The target is the ferric uptake regulation protein of Gammaproteobacteria, an iron-responsive regulator of gene expression. The site spans its N-terminal helices, a central loop, and an acidic helix with the loop that follows it.

Target sequence: MTRNVPRKNLQAVGLKVTQPRLSIFRVLAQSSERHLSADDIHLKLAADDNEIPLATIYRVLTQFEQAGLVTRHNFESGHSVFELDSGDHHDHMICIDTGEVIEFVNEDIERLQEEVVRSAGYELIDHSLVLYVRKRH

Starting antibody Fv: VH: EVQLQQSGAELVKPGASVKLSCTASGFNIVTYQIHWVKQRPEQGLEWIGRISPILGEVRYDPKFQGKATITADTSSNSAYLQVSSLTSEDTAVYYCARPHRLRRALEYWGQGTSVTVSS VL: DIQMTQTTSSLSASLGDRVTISCRASQDISKKLNWYQQKPDGTVKLLIYYASSLLSGVPSRFSGSGSGTDYSLTISNLEQEDVATYFCQQEYSELLTFGGGTKLEIK

Structure prediction before any mutation:
Amino acid sequence: MTRNVPRKNLQAVGLKVTQPRLSIFRVLAQSSERHLSADDIHLKLAADDNEIPLATIYRVLTQFEQAGLVTRHNFESGHSVFELDSGDHHDHMICIDTGEVIEFVNEDIERLQEEVVRSAGYELIDHSLVLYVRKRH
Amino acid sequence: EVQLQQSGAELVKPGASVKLSCTASGFNIVTYQIHWVKQRPEQGLEWIGRISPILGEVRYDPKFQGKATITADTSSNSAYLQVSSLTSEDTAVYYCARPHRLRRALEYWGQGTSVTVSS
Amino acid sequence: DIQMTQTTSSLSASLGDRVTISCRASQDISKKLNWYQQKPDGTVKLLIYYASSLLSGVPSRFSGSGSGTDYSLTISNLEQEDVATYFCQQEYSELLTFGGGTKLEIK
Repeated sequence: MTRNVPRKNLQAVGLKVTQPRLSIFRVLAQSSERHLSADDIHLKLAADDNEIPLATIYRVLTQFEQAGLVTRHNFESGHSVFELDSGDHHDHMICIDTGEVIEFVNEDIERLQEEVVRSAGYELIDHSLVLYVRKRH
Repeated sequence: EVQLQQSGAELVKPGASVKLSCTASGFNIVTYQIHWVKQRPEQGLEWIGRISPILGEVRYDPKFQGKATITADTSSNSAYLQVSSLTSEDTAVYYCARPHRLRRALEYWGQGTSVTVSS
Repeated sequence: DIQMTQTTSSLSASLGDRVTISCRASQDISKKLNWYQQKPDGTVKLLIYYASSLLSGVPSRFSGSGSGTDYSLTISNLEQEDVATYFCQQEYSELLTFGGGTKLEIK
């Protein structure tokens, strides 16, 4: 990732470039884990000697969500994870015991969602599907 | 209205490079993939590659690796295709395209840019 | 990579006819197949995705079918505006590939 991609992406969505915003964007973009909590981001920044208060991280992530740069996924436990919106559609399973987030796409589910919407006289523009799951024995 | 507006026709010499543009209106390219497709005269469609502007990540068909360079400039809401070391095999119409939000199918297409390589 | 074959490169039919355009994949693509229409002026439109799902605004005389390696596009009640070249395209792989196209003409 070139140095200018994070800066240009912030500017493109109307956000002023600040060091906290750049740092948090880079963690989201460069992490091997696609879904990160605010705590995960805090730990990764601290590991790079870049301590940003957790409250600031939440505020920046909320600004990114409002600007369309990230998608927030909420657990019933009250914890949230965030990912950059790369334009690849996928749905999520969340394991209620471990908090693991599993990406999936099922073409039959996608088709049925579109059929339901079309049968009601509408066009499907977007959706978000979250399945809360637990591991079978 | 979602539109992809491409740059004008190019007449270029063998061995040169050309850079084609694709400017989006009605959506912000930051969170969409932009694809490039080649069509030689009287031939079919060939996928060149795509870019994810939010990450600046590019995927190419191996046949175009080193020949084509895909970039984006989110500040101008535009994607670019550069074709280098031009030969007569590069004479073609080049299209940009964007998939649906929920599907990988290429729903929106630019009007195409004609490139003619003449000696 | 996955090769897409449209063995019929050109097809001529009369107004009102029912025509079928075939597309074969070199491997099972699990219905991850799209159909595009390219008009003589070069304009390209998506018609069908996931083998059989009709895009909103596309006339109902267009339909798609198939599974595995064999797919087809059917146009019932052929109209003059249907003069175009039709391409299949697979999205099973990240490396997208198109069929060679089938040019449809009205005689």

Binder residues are marked HC (heavy chain) or LC (light chain), and unmarked residues belong to the target. Numbering runs sequentially along each chain. All structures and binding outcomes here are computed, and none has been tested by experiment.

## Variant 1

Is it an upgrade to change R to K at HC position 101, L to E at HC position 102 and Y to L at LC position 49? No, it is a large predicted downgrade.

In the starting design, HC R101 forms salt bridges with D85 and D126, HC L102 rests against H89, L124, D126 and H127, and LC Y49 hydrogen-bonds to E114. The variant cannot be placed reliably. A glutamate near D126 may be repelled, but no single edit can be blamed.

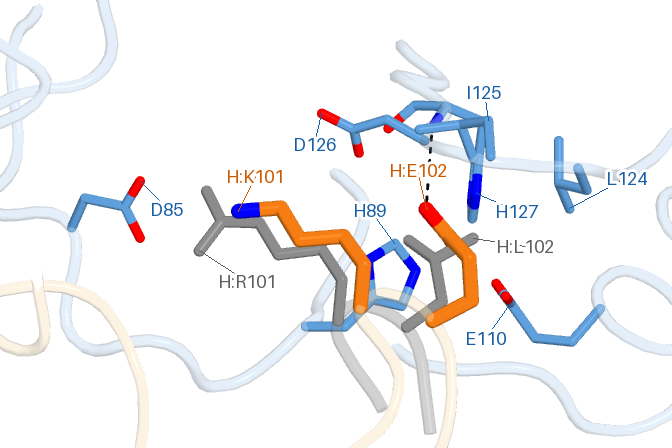
HC L102E and R101K near target D85, H89 and D126, with old side chains gray, new ones orange and target residues blue. Each close-up shows one of several predicted models, with close polar atoms joined by dashes; the text counts only contacts that most of the models share.

## Variant 2

How would you rate Q to H at HC position 33 with K to T at LC position 32? Beneficial, by prediction, and this becomes the running best.

HC H33 keeps the hydrogen bond to D88, adds one to the S86 backbone and lies against G87 and D88. LC T32 still touches E107 but gives up the salt bridge. The ring's fit against the loop may outweigh that loss.

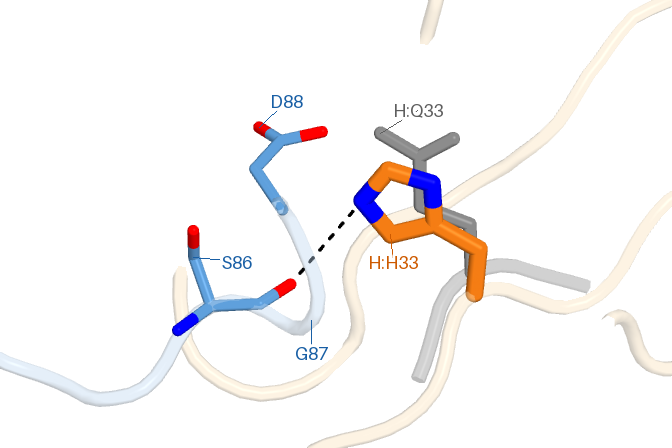
HC Q33H beside target S86, G87 and D88.

## Variant 3

True or false: with E to L at HC position 107, binding falls below the running best? False; it is predicted to bind about as well.

Neither side chain holds a steady target contact, which may be why the charge matters little. The edit is not kept.

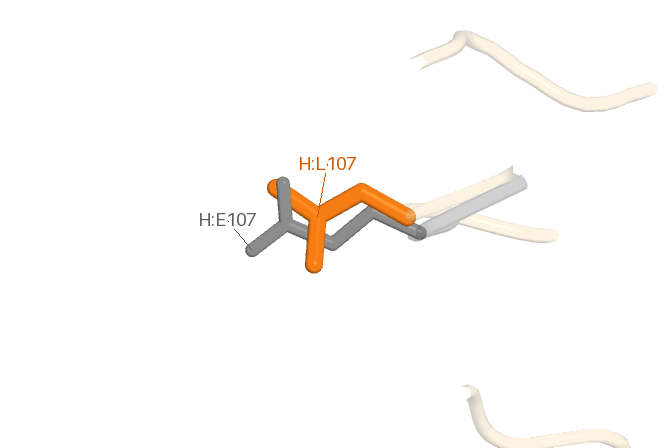
HC E107L, with no target residue close enough to draw.

## Variant 4

What happens with L to R at HC position 55 and S to N at LC position 30? Predicted binding stays about level, and neither edit is kept.

HC L55 touches A29 and S86. Arginine hydrogen-bonds to the L28 and A29 backbones but approaches the positive R34, while LC N30 gains a hydrogen bond to D108. Repulsion and the cost of shedding water may cancel these gains.

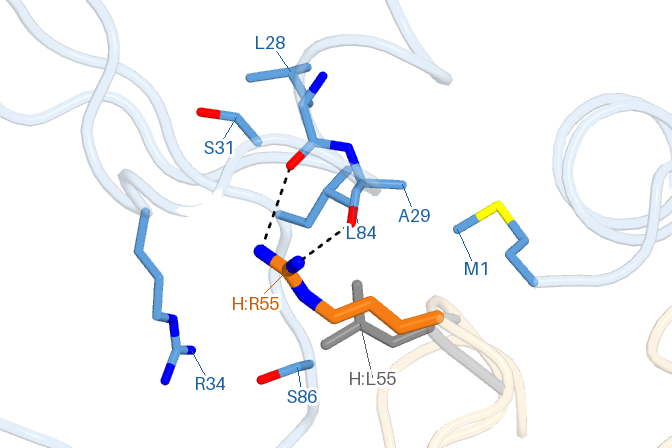
HC L55R near target L28, A29 and R34.

## Variant 5

Is P to Y at HC position 53, with Y to W at LC position 49 and Y to F at LC position 50, an upgrade? No, a predicted downgrade.

HC Y53 gains contact with N9, and LC F50 keeps the tyrosine's packing. LC W49, however, loses hydrogen bonds to E114 and R118, and the HC I54 backbone loses its bond to N9. The LC Y49 hydroxyl and the proline's hold on loop shape may both matter.

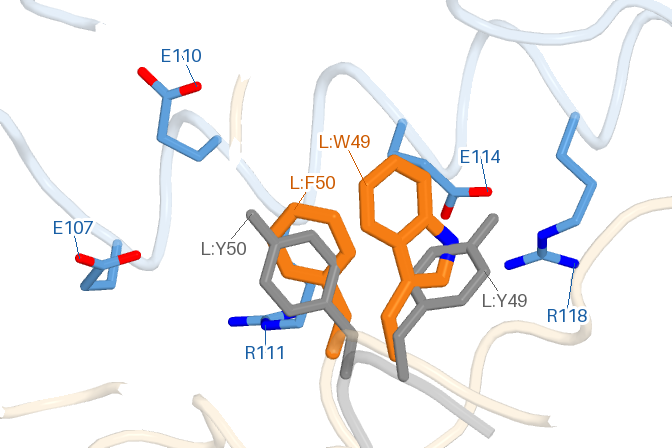
LC Y50F and Y49W near target E110, R111, E114 and R118.

## Variant 6

How would you rate V to I at HC position 58? Neutral, by prediction.

Neither residue steadily contacts the target, so the extra carbon seems to have nothing to fill. The running best stands.

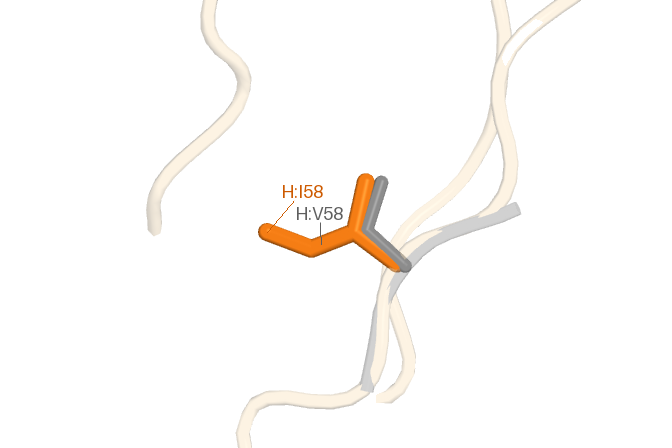
HC V58I, with no target residue close enough to draw.

## Variant 7

True or false: I to V at HC position 54, L to H at HC position 102 and K to D at LC position 31 together weaken binding? True, modelled binding is weaker.

HC V54 loses contact with L69 and D85, along with the backbone bond to N9. HC H102 keeps H89 but leaves L124 and D126. LC D31 removes a like-charge pairing with R111, apparently too little to compensate.

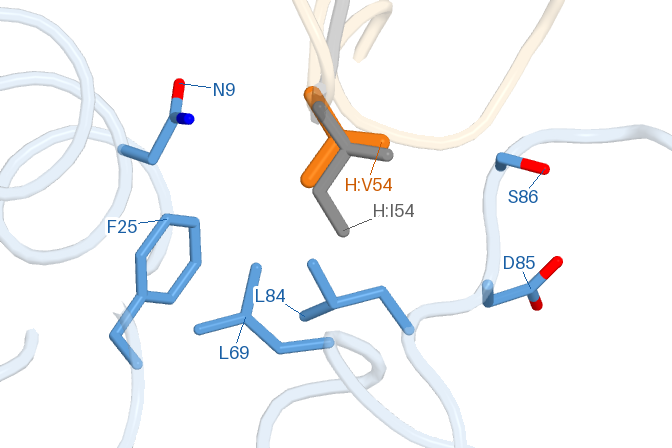
HC I54V among target N9, F25, L69, L84 and D85.

## Variant 8

What happens with N to H at HC position 28, Y to N at HC position 32 and S to N at LC position 93? Predicted binding improves, and all three edits are carried forward.

Their own contacts do not explain it: HC position 28 still bonds to the A12 backbone, HC position 32 still grazes G87, and LC position 93 has no steady partner. Nearby, HC V30 and HC T31 gain contact with L69, so the loop may sit better.

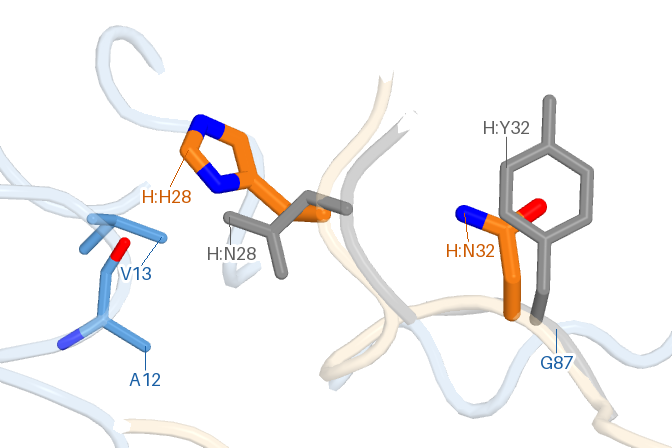
HC N28H and Y32N near target A12, V13 and G87.

## Variant 9

Is E to Q at HC position 57 with T to Y at LC position 32 an upgrade? No, a computed downgrade.

HC position 57 has no steady contact either way. LC Y32 adds hydrogen bonds to E107, which threonine only touches. Elsewhere, HC R101 loses its D126 salt bridge, and packing on L69 and E110 is lost, perhaps outweighing the local gain.

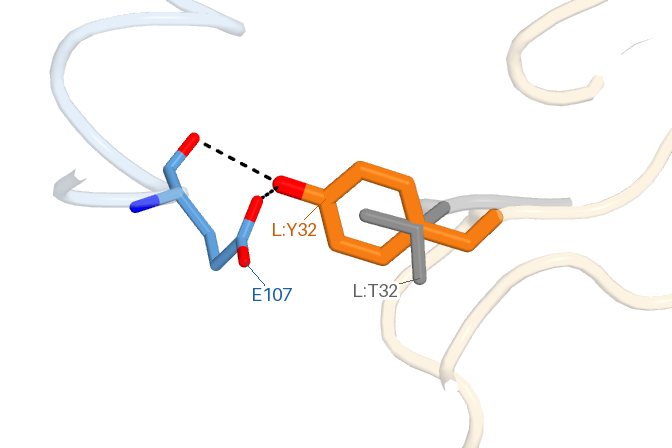
LC T32Y beside target E107.

## Variant 10

How would you rate H to D at HC position 33, L to R at HC position 102 and T to Y at LC position 32? Very harmful, by prediction.

No dependable pose emerges, so any reason is an inference. Aspartate would face the negative D88 that HC H33 bonds to, and arginine would bring a long, charged chain into the patch HC L102 covers.

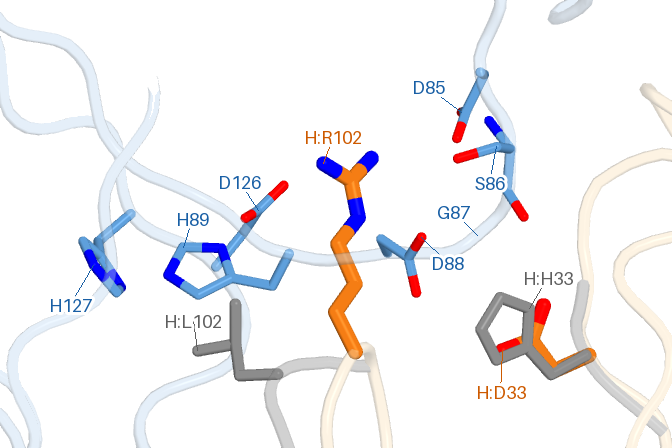
HC L102R and H33D, laid onto the earlier pose, near target D88, H89 and D126.

## Variant 11

True or false: binding suffers with H to M at HC position 100, L to H at HC position 102 and S to Q at LC position 53? True, it is expected to bind less well.

HC M100 finds no steady partner, and LC Q53 gains contact with R118. HC H102 hydrogen-bonds to D126 but loses L124 and H127. As in variant 7, histidine seems to cover this patch less well than leucine.

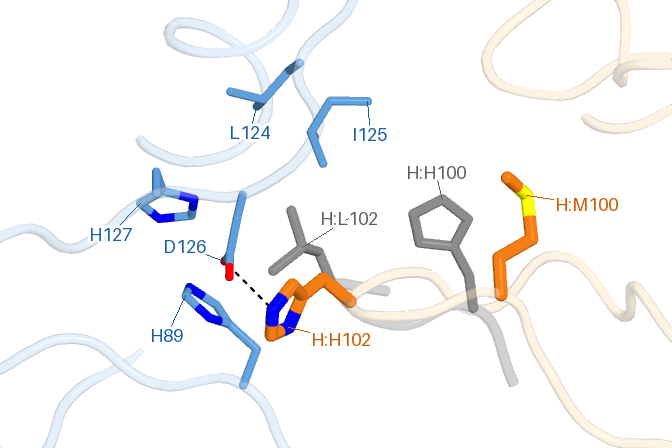
HC L102H and H100M near target H89, L124, D126 and H127.

## Variant 12

What happens with R to N at HC position 101 and L to T at HC position 102? Predicted binding deteriorates.

HC N101 trades the D126 salt bridge for a hydrogen bond to the I125 backbone. HC T102 trades leucine's packing for a hydrogen bond to E114. Small polar groups appear to be poor substitutes for charge and nonpolar bulk here.

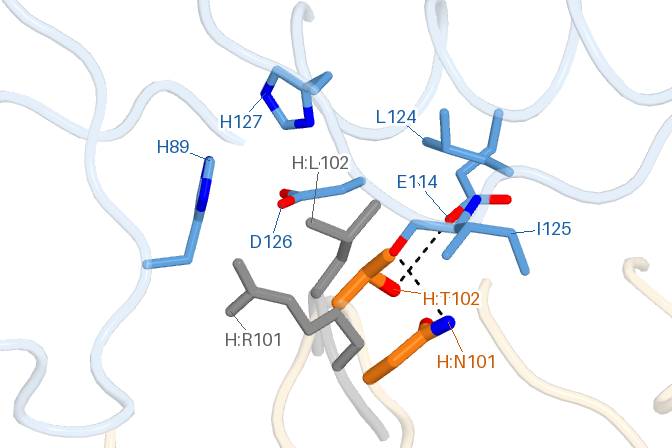
HC L102T and R101N near target E114, I125 and D126.

## Variant 13

Is I to V at HC position 54, on its own, an upgrade? No, a predicted downgrade.

Valine still meets F25, L84 and S86 but loses D85 and the backbone bond to N9. This variant isolates the edit, and suggests that isoleucine's one extra carbon helps seat the loop.

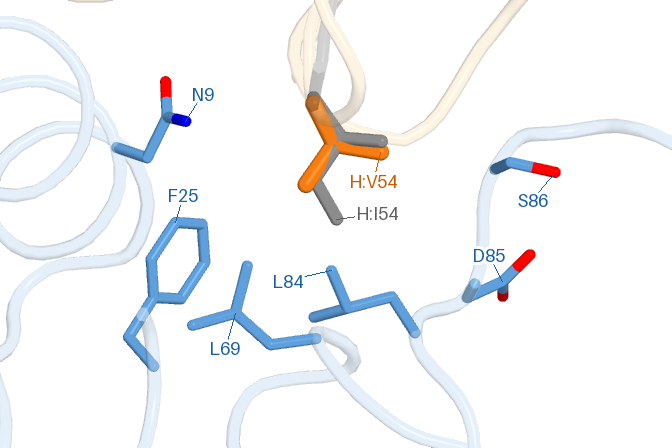
HC I54V among target N9, F25, L84, D85 and S86.

## Variant 14

How would you rate E to Y at LC position 91? Beneficial, by prediction, and the edit joins the running best.

The glutamate has no steady contact, whereas tyrosine both lies against target E107 and hydrogen-bonds to it. LC Y50 also gains a bond to D108. Replacing a negative charge with a hydrogen-bonding ring plausibly suits this acidic helix.

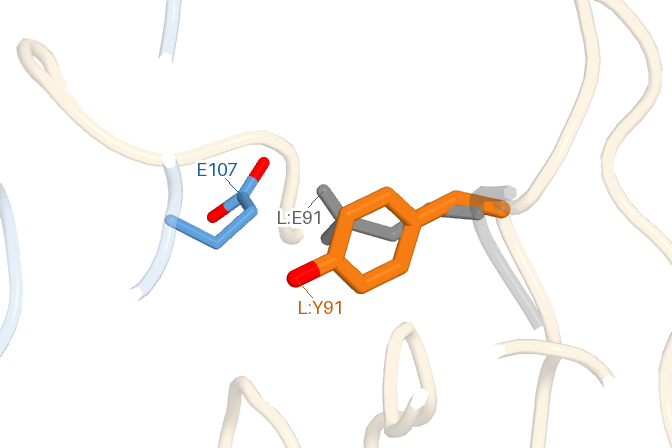
LC E91Y beside target E107, with the old binder laid onto the new pose.

## Variant 15

True or false: V to Q at HC position 30, I to Y at HC position 54 and K to R at LC position 31 together reduce binding? True, predicted binding is far weaker.

In the running best, HC V30 contacts N9 and L69, HC I54 nestles against F25 and L84, and LC K31 only brushes D108. The variant has no reliable pose. Tyrosine may be too bulky, and glutamine too polar.

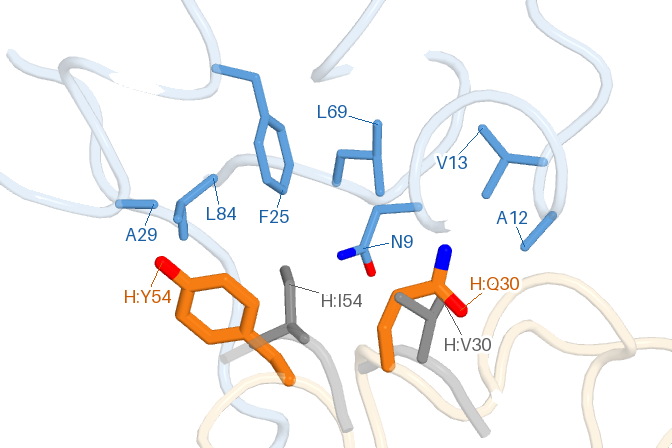
HC I54Y and V30Q near target N9, F25, L69 and L84.

## Variant 16

What happens with I to A at HC position 54, L to M at HC position 55 and Y to R at LC position 49? Predicted binding deteriorates sharply.

HC A54 retains only L84, and HC M55 shifts from A29 to L84 and S86. LC R49 forms salt bridges with target E107 and E114, while HC R103 loses its own to E107. The new charge pairs apparently cannot repay the lost packing.

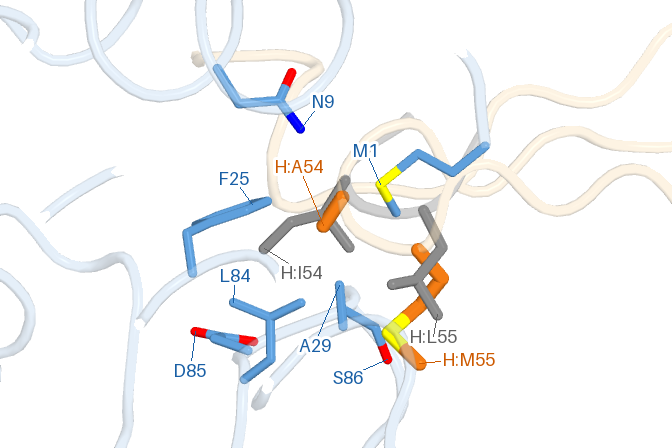
HC I54A and L55M near target F25, A29, L84 and S86.

## What the target wants

The overall best is variant 14, which also carries the edits of variants 2 and 8. It is predicted to bind far better than the start, with a confidently modelled interface.

Final sequences: VH: EVQLQQSGAELVKPGASVKLSCTASGFHIVTNHIHWVKQRPEQGLEWIGRISPILGEVRYDPKFQGKATITADTSSNSAYLQVSSLTSEDTAVYYCARPHRLRRALEYWGQGTSVTVSS VL: DIQMTQTTSSLSASLGDRVTISCRASQDISKTLNWYQQKPDGTVKLLIYYASSLLSGVPSRFSGSGSGTDYSLTISNLEQEDVATYFCQQYYNELLTFGGGTKLEIK

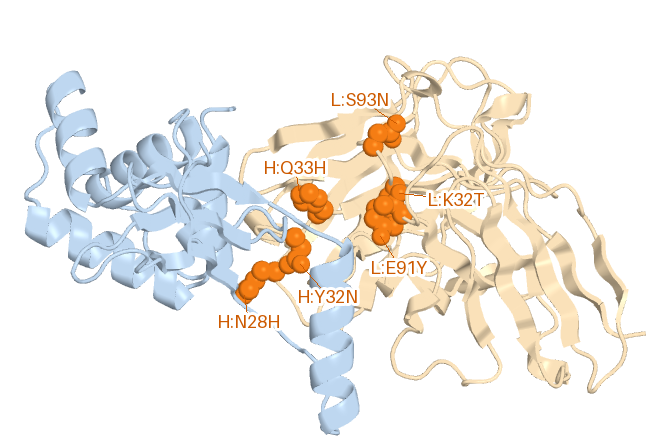
The final complex, with the target pale blue, the binder pale orange and side chains that differ from the start as orange spheres.

The predictions favor two aliphatic anchors: isoleucine at HC position 54 against F25 and L84, and leucine at HC position 102 against H89, L124, D126 and H127. Only the first is tested alone. Around them, they favor histidine at HC position 33 bonding to S86 and D88, and arginines at HC positions 101 and 103 pairing with D126, E107 and E114. Tyrosines at LC positions 49, 50 and 91 offer rings and hydroxyls to the acidic helix, while framework residues HC D73 and HC T74 hold K8 and N9.

The predictions disfavor shrinking HC I54. Within combined edits, they also disfavor a bulky ring there, polar or charged replacements for HC L102, and acidic side chains facing D88 or D126. Added hydrogen bonds or salt bridges are not expected to help when they come at the expense of the anchors.